The starting design was a 68-residue minibinder that sat on its target mainly through its second helix, with a few contacts from the first helix and a short tail after the third. The target was the IrrE N-terminal-like domain-containing protein from a Clostridiales bacterium. The structures described here were modelled, and every verdict on binding came from a computed score for the interface, not from an experiment.

Target sequence: MTVLAEMYETAYLNDIVVDCVKLHKTASLSLMDDDGDCFIALDPYRLGSEQNEVLQIAHELGHCMTGSFYNRYSSLNCISQKEYRADKWAVHKLIPFSELQRAFSEGVVDRWELAERFAVTEAFMETALHVYRREGLLRD

Starting design: RRAQARAILERIFRVAGQPLYDDDVGDLYAMLEMVLDKKASRDPGFDKDSVSDAELEQTLRSILNGMR

Structure prediction before any mutation:
């Protein structure tokens, strides 16, 4: 099963609605309503690639799975904390620490090599390394 | 329904003193349809084509409060 299929399966198993819709400002959105139901909207024409689709749905699943939602009145610090929680979930899902350690043991250490190994962008790999450093699993 | 939703959103944003952009209306409407479809799938007695103004406004306010 592909990583993309795993993302959709994760949504299904957690009763998270995922639908492909036209969006005007972004490639993906998530919502948790007052009943606690979570919804993810994806715009396939804005996603551009399977890789970006994986990264975007993993990020939105991160919001749904951690309940990290905010609105336009939230402080910048609150928004930053919520976005970090969503990114942390996505990182743990797409780049499990044991797999990252295995890559290191095989001599894969540069950001571009790691990004290629895990089929993610260099930007996402940088986020992953930041997450693991902040968790105390990697040294600076 | 889209016109009805837009009118409600225009009122909400006007009372709040905040700008409402067309791109926001489009994306909020997309989320609204997803929420209503879920309600219809969960409750056979729910008619998503006959939603009252009050329920529509309640749903839109929920979306505004919970969308990131």
């Amino acid at each position: 099963m592909t990583v993309l299929a795993e993302m959709y399966e994760t949504a299904y198993l957690n009763d998270i609605v995922v639908d492909c819709v036209k969006l005007h400002k972004t490639a993906s959105l998530s919502l948790m309503d007052d009943d606690g139901d979570c919804f993810i909207a994806l715009d396939p024409y804005r996603l551009g690639s399977e890789q970006n689709e994986v990264l975007q749905i993993a990020h939105e699943l991160g919001h749904c799975m951690t309940g990290s939602f905010y609105n336009r009145y939230s402080s910048l610090n609150c928004i930053s904390q919520k976005e970090y929680r969503a990114d942390k979930w996505a990182v743990h899902k797409l780049i499990p620490f044991s797999e990252l350690q295995r890559a290191f043991s095989e001599g894969v250490v540069d950001r571009w090599e790691l990004a290629e190994r895990f089929a993610v962008t260099e930007a996402f790999m940088e986020t992953a390394l930041h997450v693991y450093r902040r968790e105390g699993l990697l040294r600076d | 329904r889209r016109a009805q939703a837009r009118a409600i959103l225009e009122r909400i944003f006007r009372v709040a003193g905040q700008p409402l952009y067309d791109d926001d209306v489009g994306d909020l409407y997309a989320m609204l349809e997803m929420v209503l479809d879920k309600k219809a799938s969960r409750d056979p007695g729910f008619d998503k084509d006959s939603v009252s103004d009050a329920e529509l406004e309640q749903t839109l306010r929920s979306i505004l409060n919970g969308m990131r």

In the starting model, the middle of the binder's helix 2 placed Ala30, Met31, Met34 and Val35 against an oily strand surface on the target that included Val21, Leu31, Phe39 and Ala41. Charged residues flanked that core: the binder's Asp24 paired with the target's Lys25, while its Lys38 and Arg42 faced the target's Asp15 and Asp37. At the tail, Gly66 and Arg68 made backbone hydrogen bonds to the target's Met32 and Ser30. Each design below changed one or two residues of the best design so far.

The first design carried Lys38Arg and Arg42Ile, both on helix 2. The way I see it, the pair was a non-event for predicted binding, and the starting design stayed in front. Lys38 had bridged the target's Asp15; Arg38 bridged the target's Asp37 instead, while Ile42 had no steady contact where Arg42 had held that same Asp37. One positive charge probably stood in for the other.

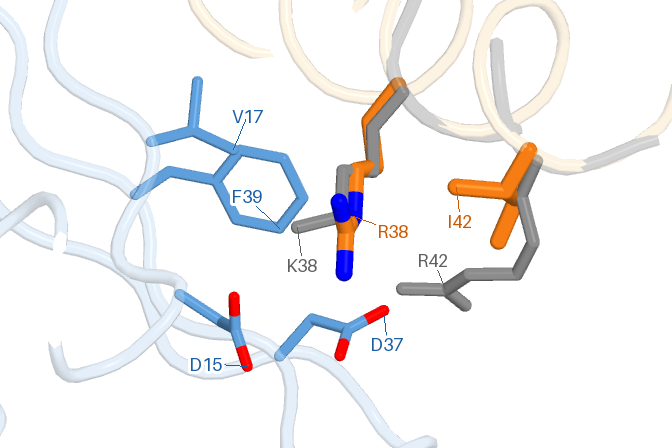
Close-up of Lys38Arg and Arg42Ile near the target's Asp15, Val17, Asp37 and Phe39, with the old side chains gray, the new ones orange and the target's residues blue. Each close-up shows one of several predicted models, with close polar atoms joined by dashes; the discussion ignores those that don't recur across predictions.

Next came Asp23Asn on helix 2 with Arg68Tyr in the tail. For binding to the target, the two together were predicted to be detrimental, so the starting design was kept. Asn23 still packed against the target's His24 and Lys25. Tyr68 kept the backbone bond to Ser30 but lost Arg68's salt bridge to the target's Glu60 and its contacts with His63 and Phe69. Losing that charge pair may have hurt, though the two substitutions were not tested apart.

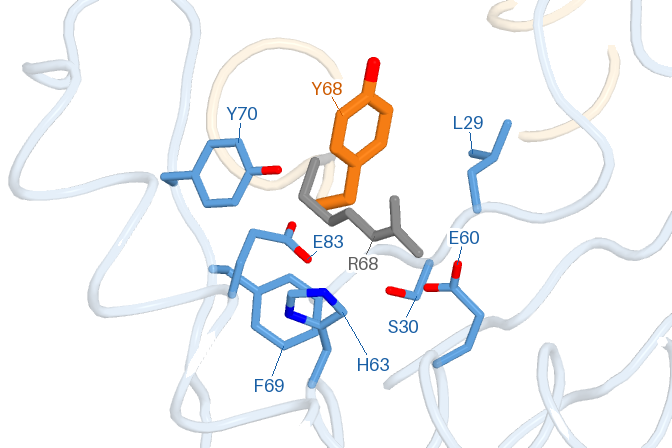
Close-up of Arg68Tyr near the target's Ser30, Glu60, His63, Phe69 and Tyr70.

The third design put two aromatic residues on helix 2, Val35Tyr and Lys38Trp. In terms of binding the target, they presumably made the binder on par with the best design so far, which did not change. Tyr35 kept Val35's packing on the target's Phe39 and added a hydrogen bond to Asp33. Trp38 gave up the salt bridge to Asp15 and packed on Asp37 and Phe39. The added aromatic contact may have offset the lost charge pair.

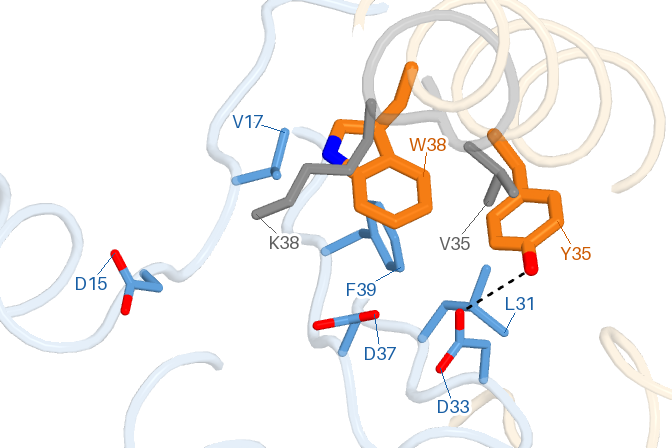
Close-up of Val35Tyr and Lys38Trp near the target's Asp15, Asp33, Asp37 and Phe39.

Met31Glu changed the centre of helix 2. Variant Met31Glu: predicted affinity loss, and a large one, so it was dropped. Met31 had rested on the target's Leu31 and Phe39. With Glu31, the model no longer settled on a reliable placement, so its contacts can't be read. A negative charge was probably a poor fit for such an oily patch.

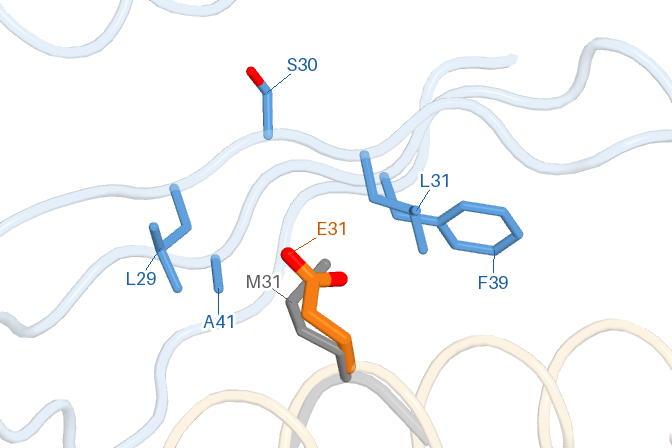
Close-up of Met31Glu near the target's Leu29, Leu31, Phe39 and Ala41.

Phe13Tyr was a substitution on helix 1, at the edge of the interface. Against the best design so far, Phe13Tyr likely tied on binding, by the prediction, and was not carried forward. Phe13 had packed on the target's Arg72; Tyr13 held no steady contact, and the binder's neighbouring Gln18 lost its packing on Tyr73. This contact at the rim probably contributed little.

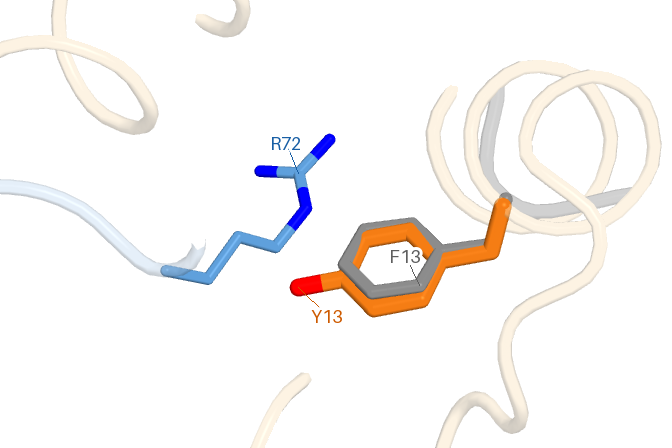
Close-up of Phe13Tyr near the target's Arg72.

Met67Gln fell in the tail, between Gly66 and Arg68. Compared with the best design so far, it was predicted to enhance affinity for the target, and it became the new best. Met67 had made only glancing contact with the target, around Leu29 to Leu31 and Tyr70. Gln67 gained a backbone-to-backbone hydrogen bond with Tyr70, and the binder's Ser62 now packed on Asp34. A polar side chain may simply suit this loop better than an oily one.

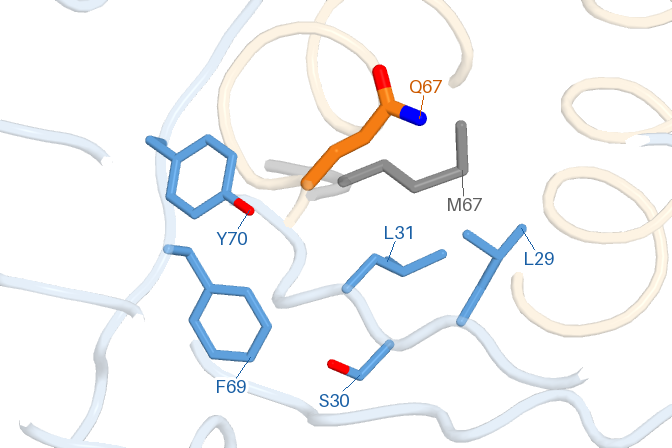
Close-up of Met67Gln near the target's Leu29, Ser30, Leu31 and Tyr70.

Val51Pro sat in a loop of the binder. The way I see it, this one was a non-event for predicted binding, and the Met67Gln design remained the best. Neither Val51 nor Pro51 had a steady contact with the target, which probably explains the tie.

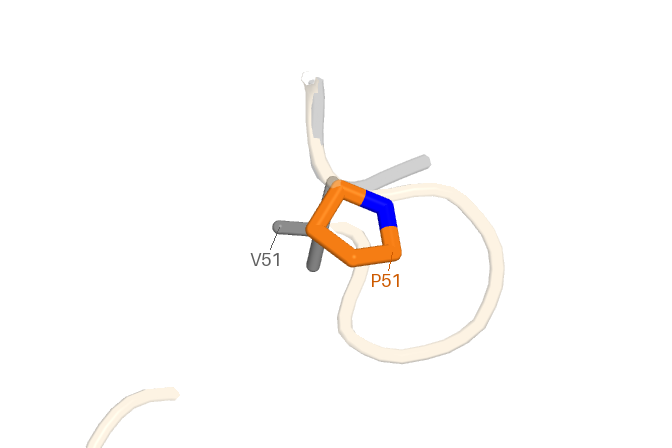
Close-up of Val51Pro, with no target residue near enough to be drawn.

The following design paired Ala16Ser on helix 1 with Arg42Lys on helix 2. For binding to the target, the combination was predicted to be beneficial, and both substitutions were carried forward. Ser16 lay near the target's Arg72 and Tyr73, where Ala16 had only brushed Tyr73. Arg42 had bridged the target's Asp15 and Asp37; Lys42 bridged Asp35 and Asp37. Both versions of residue 42 matched positive to negative, so the contacts don't show which substitution brought the gain.

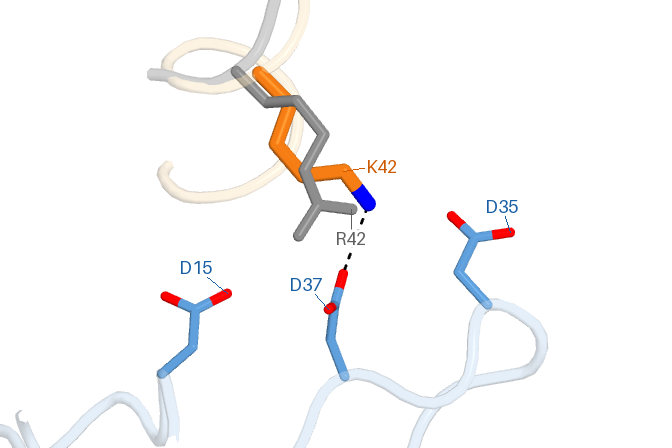
Close-up of Arg42Lys near the target's Asp15, Asp35 and Asp37.

Asn65Tyr changed the end of helix 3. In terms of binding the target, it presumably made the binder far inferior to the best design so far, and it was set aside. Asn65 had only grazed the target's Tyr70 and Asn71. Tyr65 packed on Tyr73 and its backbone bonded to Asn71, but Ser62 lost its packing on Asp34 and Gln67 its backbone bond to Tyr70. The bulky ring probably disturbed its neighbours more than it helped.

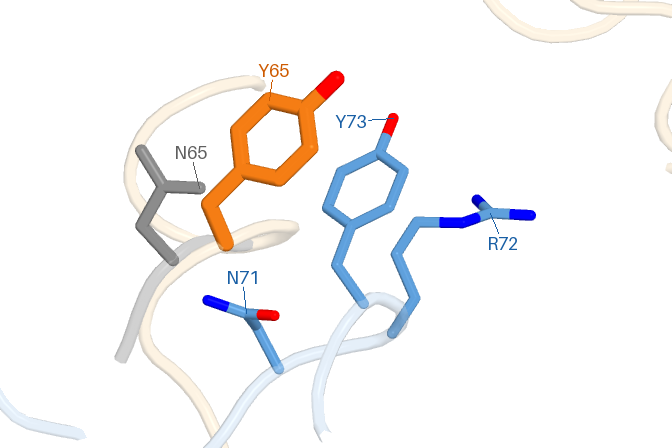
Close-up of Asn65Tyr near the target's Asn71, Arg72 and Tyr73.

Lys38Arg then returned, this time with Gln67Arg in the tail. Variant Lys38Arg plus Gln67Arg: predicted affinity loss, so neither was kept. Arg38 again swapped the target's Asp15 for Asp37. Arg67 kept the backbone bond to Tyr70 and packed on the target's Leu31, while the binder's Lys42 lost its bridge to Asp35. Two positive residues may have competed for the same acids, but the pair can't be untangled.

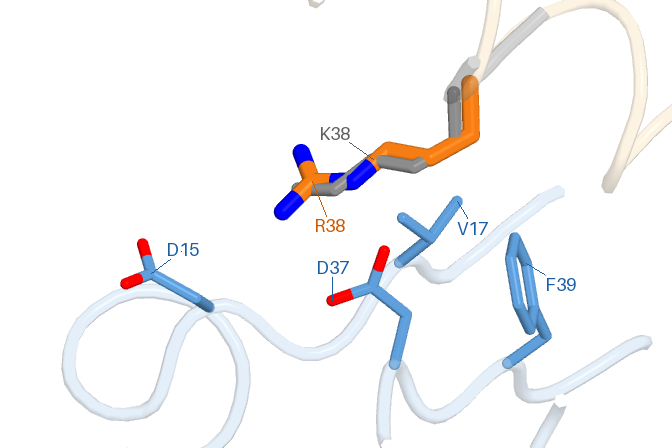
Close-up of Lys38Arg near the target's Asp15, Val17, Asp37 and Phe39.

Arg68Gly was the second substitution tried at the last residue of the chain. Against the best design so far, it likely won on binding, by the prediction, and it became the new best. Arg68 had bridged the target's Glu60, bonded to Ser28 and packed on His63, Phe69 and Tyr70. Gly68 gave all that up, kept the backbone bond to Ser30 and added one from its own backbone to Tyr70. The contacts alone don't explain a gain after such losses; perhaps a small residue simply fits this end better.

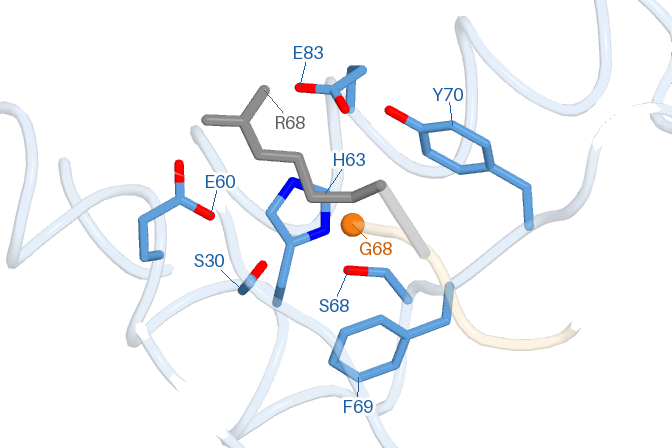
Close-up of Arg68Gly near the target's Ser30, Glu60, His63, Phe69 and Tyr70.

Met34Phe altered the core of helix 2. Compared with the best design so far, it was predicted to reduce affinity for the target by a wide margin, and it was dropped. Met34 had packed on the target's Asp19, Phe39 and Ala41. Phe34 touched those and more, including Val17, Val21 and Ile40, yet Lys38 lost its bridge to Asp15 and Gly68 its bond to Tyr70. The larger ring was probably too big for a snug spot.

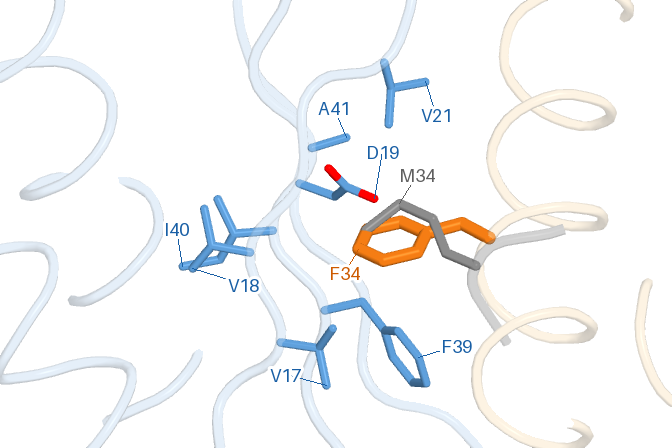
Close-up of Met34Phe near the target's Val17, Asp19, Val21, Phe39 and Ala41.

Asp24Asn on helix 2 came together with Leu64Ile on helix 3. The way I see it, the pair was a heavy loss for predicted binding, and the Arg68Gly design stayed the best. Asp24 had bridged the target's Lys25, which the uncharged Asn24 only brushed. Ile64 packed on the target's Arg72, but Phe13 lost its own contact there. The missing charge pair is a plausible cause, though Leu64Ile can't be ruled out.

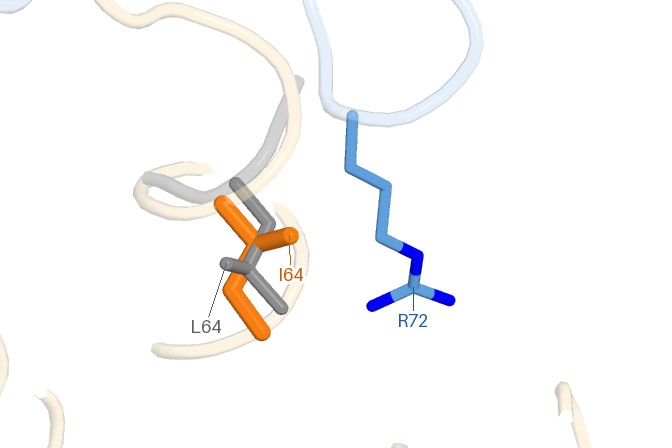
Close-up of Leu64Ile near the target's Arg72.

Ile63Val was a small trim on helix 3. For binding to the target, it was predicted to be neutral, and it was not adopted. Ile63 and Val63 both packed on the target's Leu31, so a slightly smaller oily side chain probably did the same job.

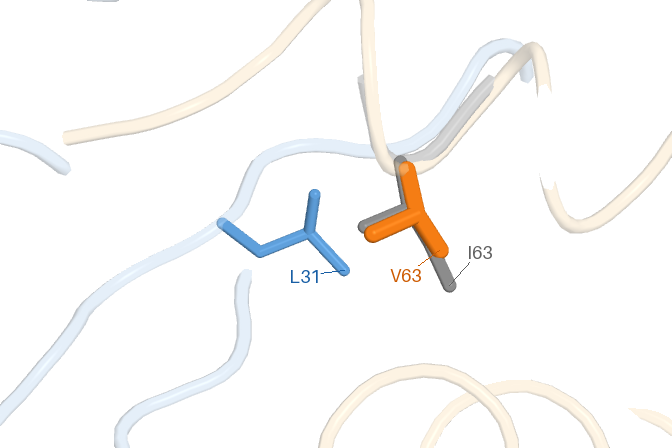
Close-up of Ile63Val near the target's Leu31.

Ser62Pro changed the neighbouring residue on helix 3. In terms of binding the target, it presumably made the binder far inferior to the best design so far, which was retained. Ser62 had hydrogen-bonded to both the backbone and the side chain of the target's Asp34. Pro62 still packed there but made neither bond, probably because its side chain has no polar group to offer.

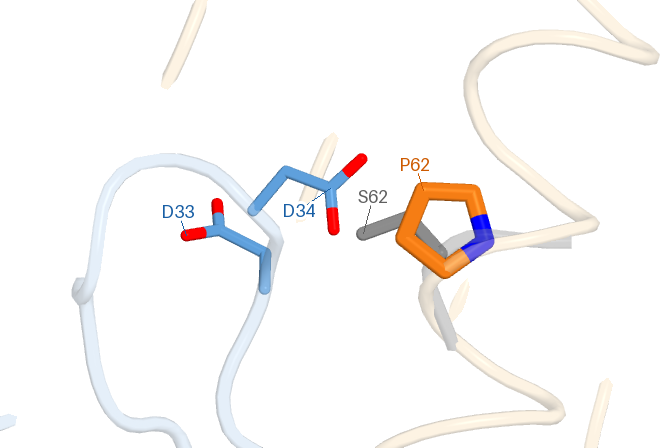
Close-up of Ser62Pro near the target's Asp33 and Asp34.

Ile12Ala and Phe13Ala trimmed two residues on helix 1. Variant Ile12Ala plus Phe13Ala: predicted affinity parity, with no change to the best design. Phe13 had packed on the target's Arg72, and Ile12 had grazed it; both alanines only skimmed Tyr73. Gln18 lost its hydrogen bonds to Arg72, but Asp24 gained a salt bridge with it, which may have made up the difference.

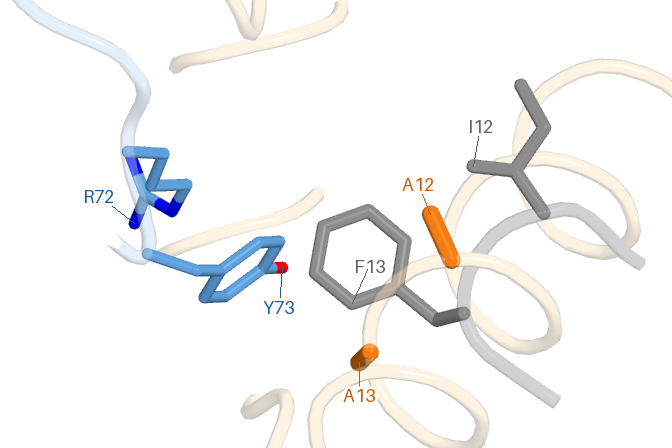
Close-up of Ile12Ala and Phe13Ala near the target's Arg72 and Tyr73.

Ala30Gly sat on the face of helix 2 turned to the target. Against the best design so far, it likely tied on binding, by the prediction, and was not carried forward. Ala30 had packed on the target's Val21, which Gly30 merely skimmed. Met34 picked up packing on Val21, probably covering for the missing methyl group.

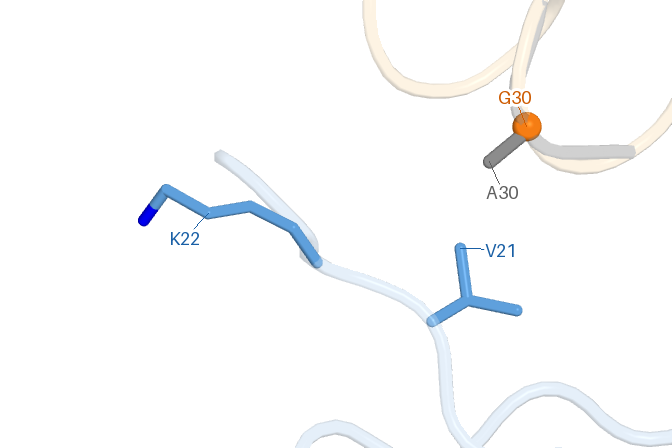
Close-up of Ala30Gly near the target's Val21 and Lys22.

The overall best was therefore the design carrying Ala16Ser, Arg42Lys, Met67Gln and Arg68Gly, predicted to be a far better binder than the starting design.

Final design: RRAQARAILERIFRVSGQPLYDDDVGDLYAMLEMVLDKKASKDPGFDKDSVSDAELEQTLRSILNGQG

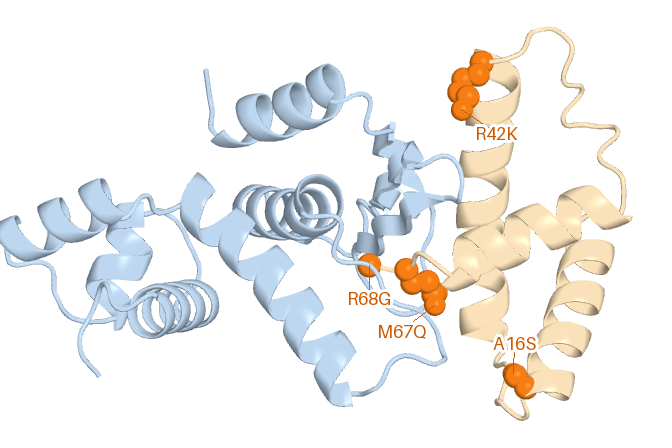
The whole final complex, with the target pale blue, the binder pale orange and the side chains that differ from the start shown as orange spheres.

For this target, the predictions favor a binder whose second helix lays an oily, well-fitted stripe on the strands around Leu31, Phe39 and Ala41. Positions 31 and 34 carry that stripe and did best as methionine: a charge at 31 or a bulky ring at 34 cost a great deal. Position 30 needs only something small, and position 63 a modest oily side chain.

Around the stripe, charge matters. The target's Asp15, Asp35 and Asp37 suit positive residues at 38 and 42, though the ties there suggest some freedom in how those acids are met. An acidic residue at 24 suits Lys25; losing it coincided with a large predicted drop, but in company with another substitution. Serine at 62 suits Asp34 through its hydrogen bonds, and proline there is best avoided.

The tail works largely through its backbone, pairing with Ser30, Met32 and Tyr70. Glutamine at 67 and glycine at 68 looked best, and a bulky tyrosine at 65 is one to avoid. Position 13, at the rim, tolerated every change tried. The broader lesson is that more contacts did not always mean better predicted binding: fit, and leaving good neighbours undisturbed, seemed to count for more.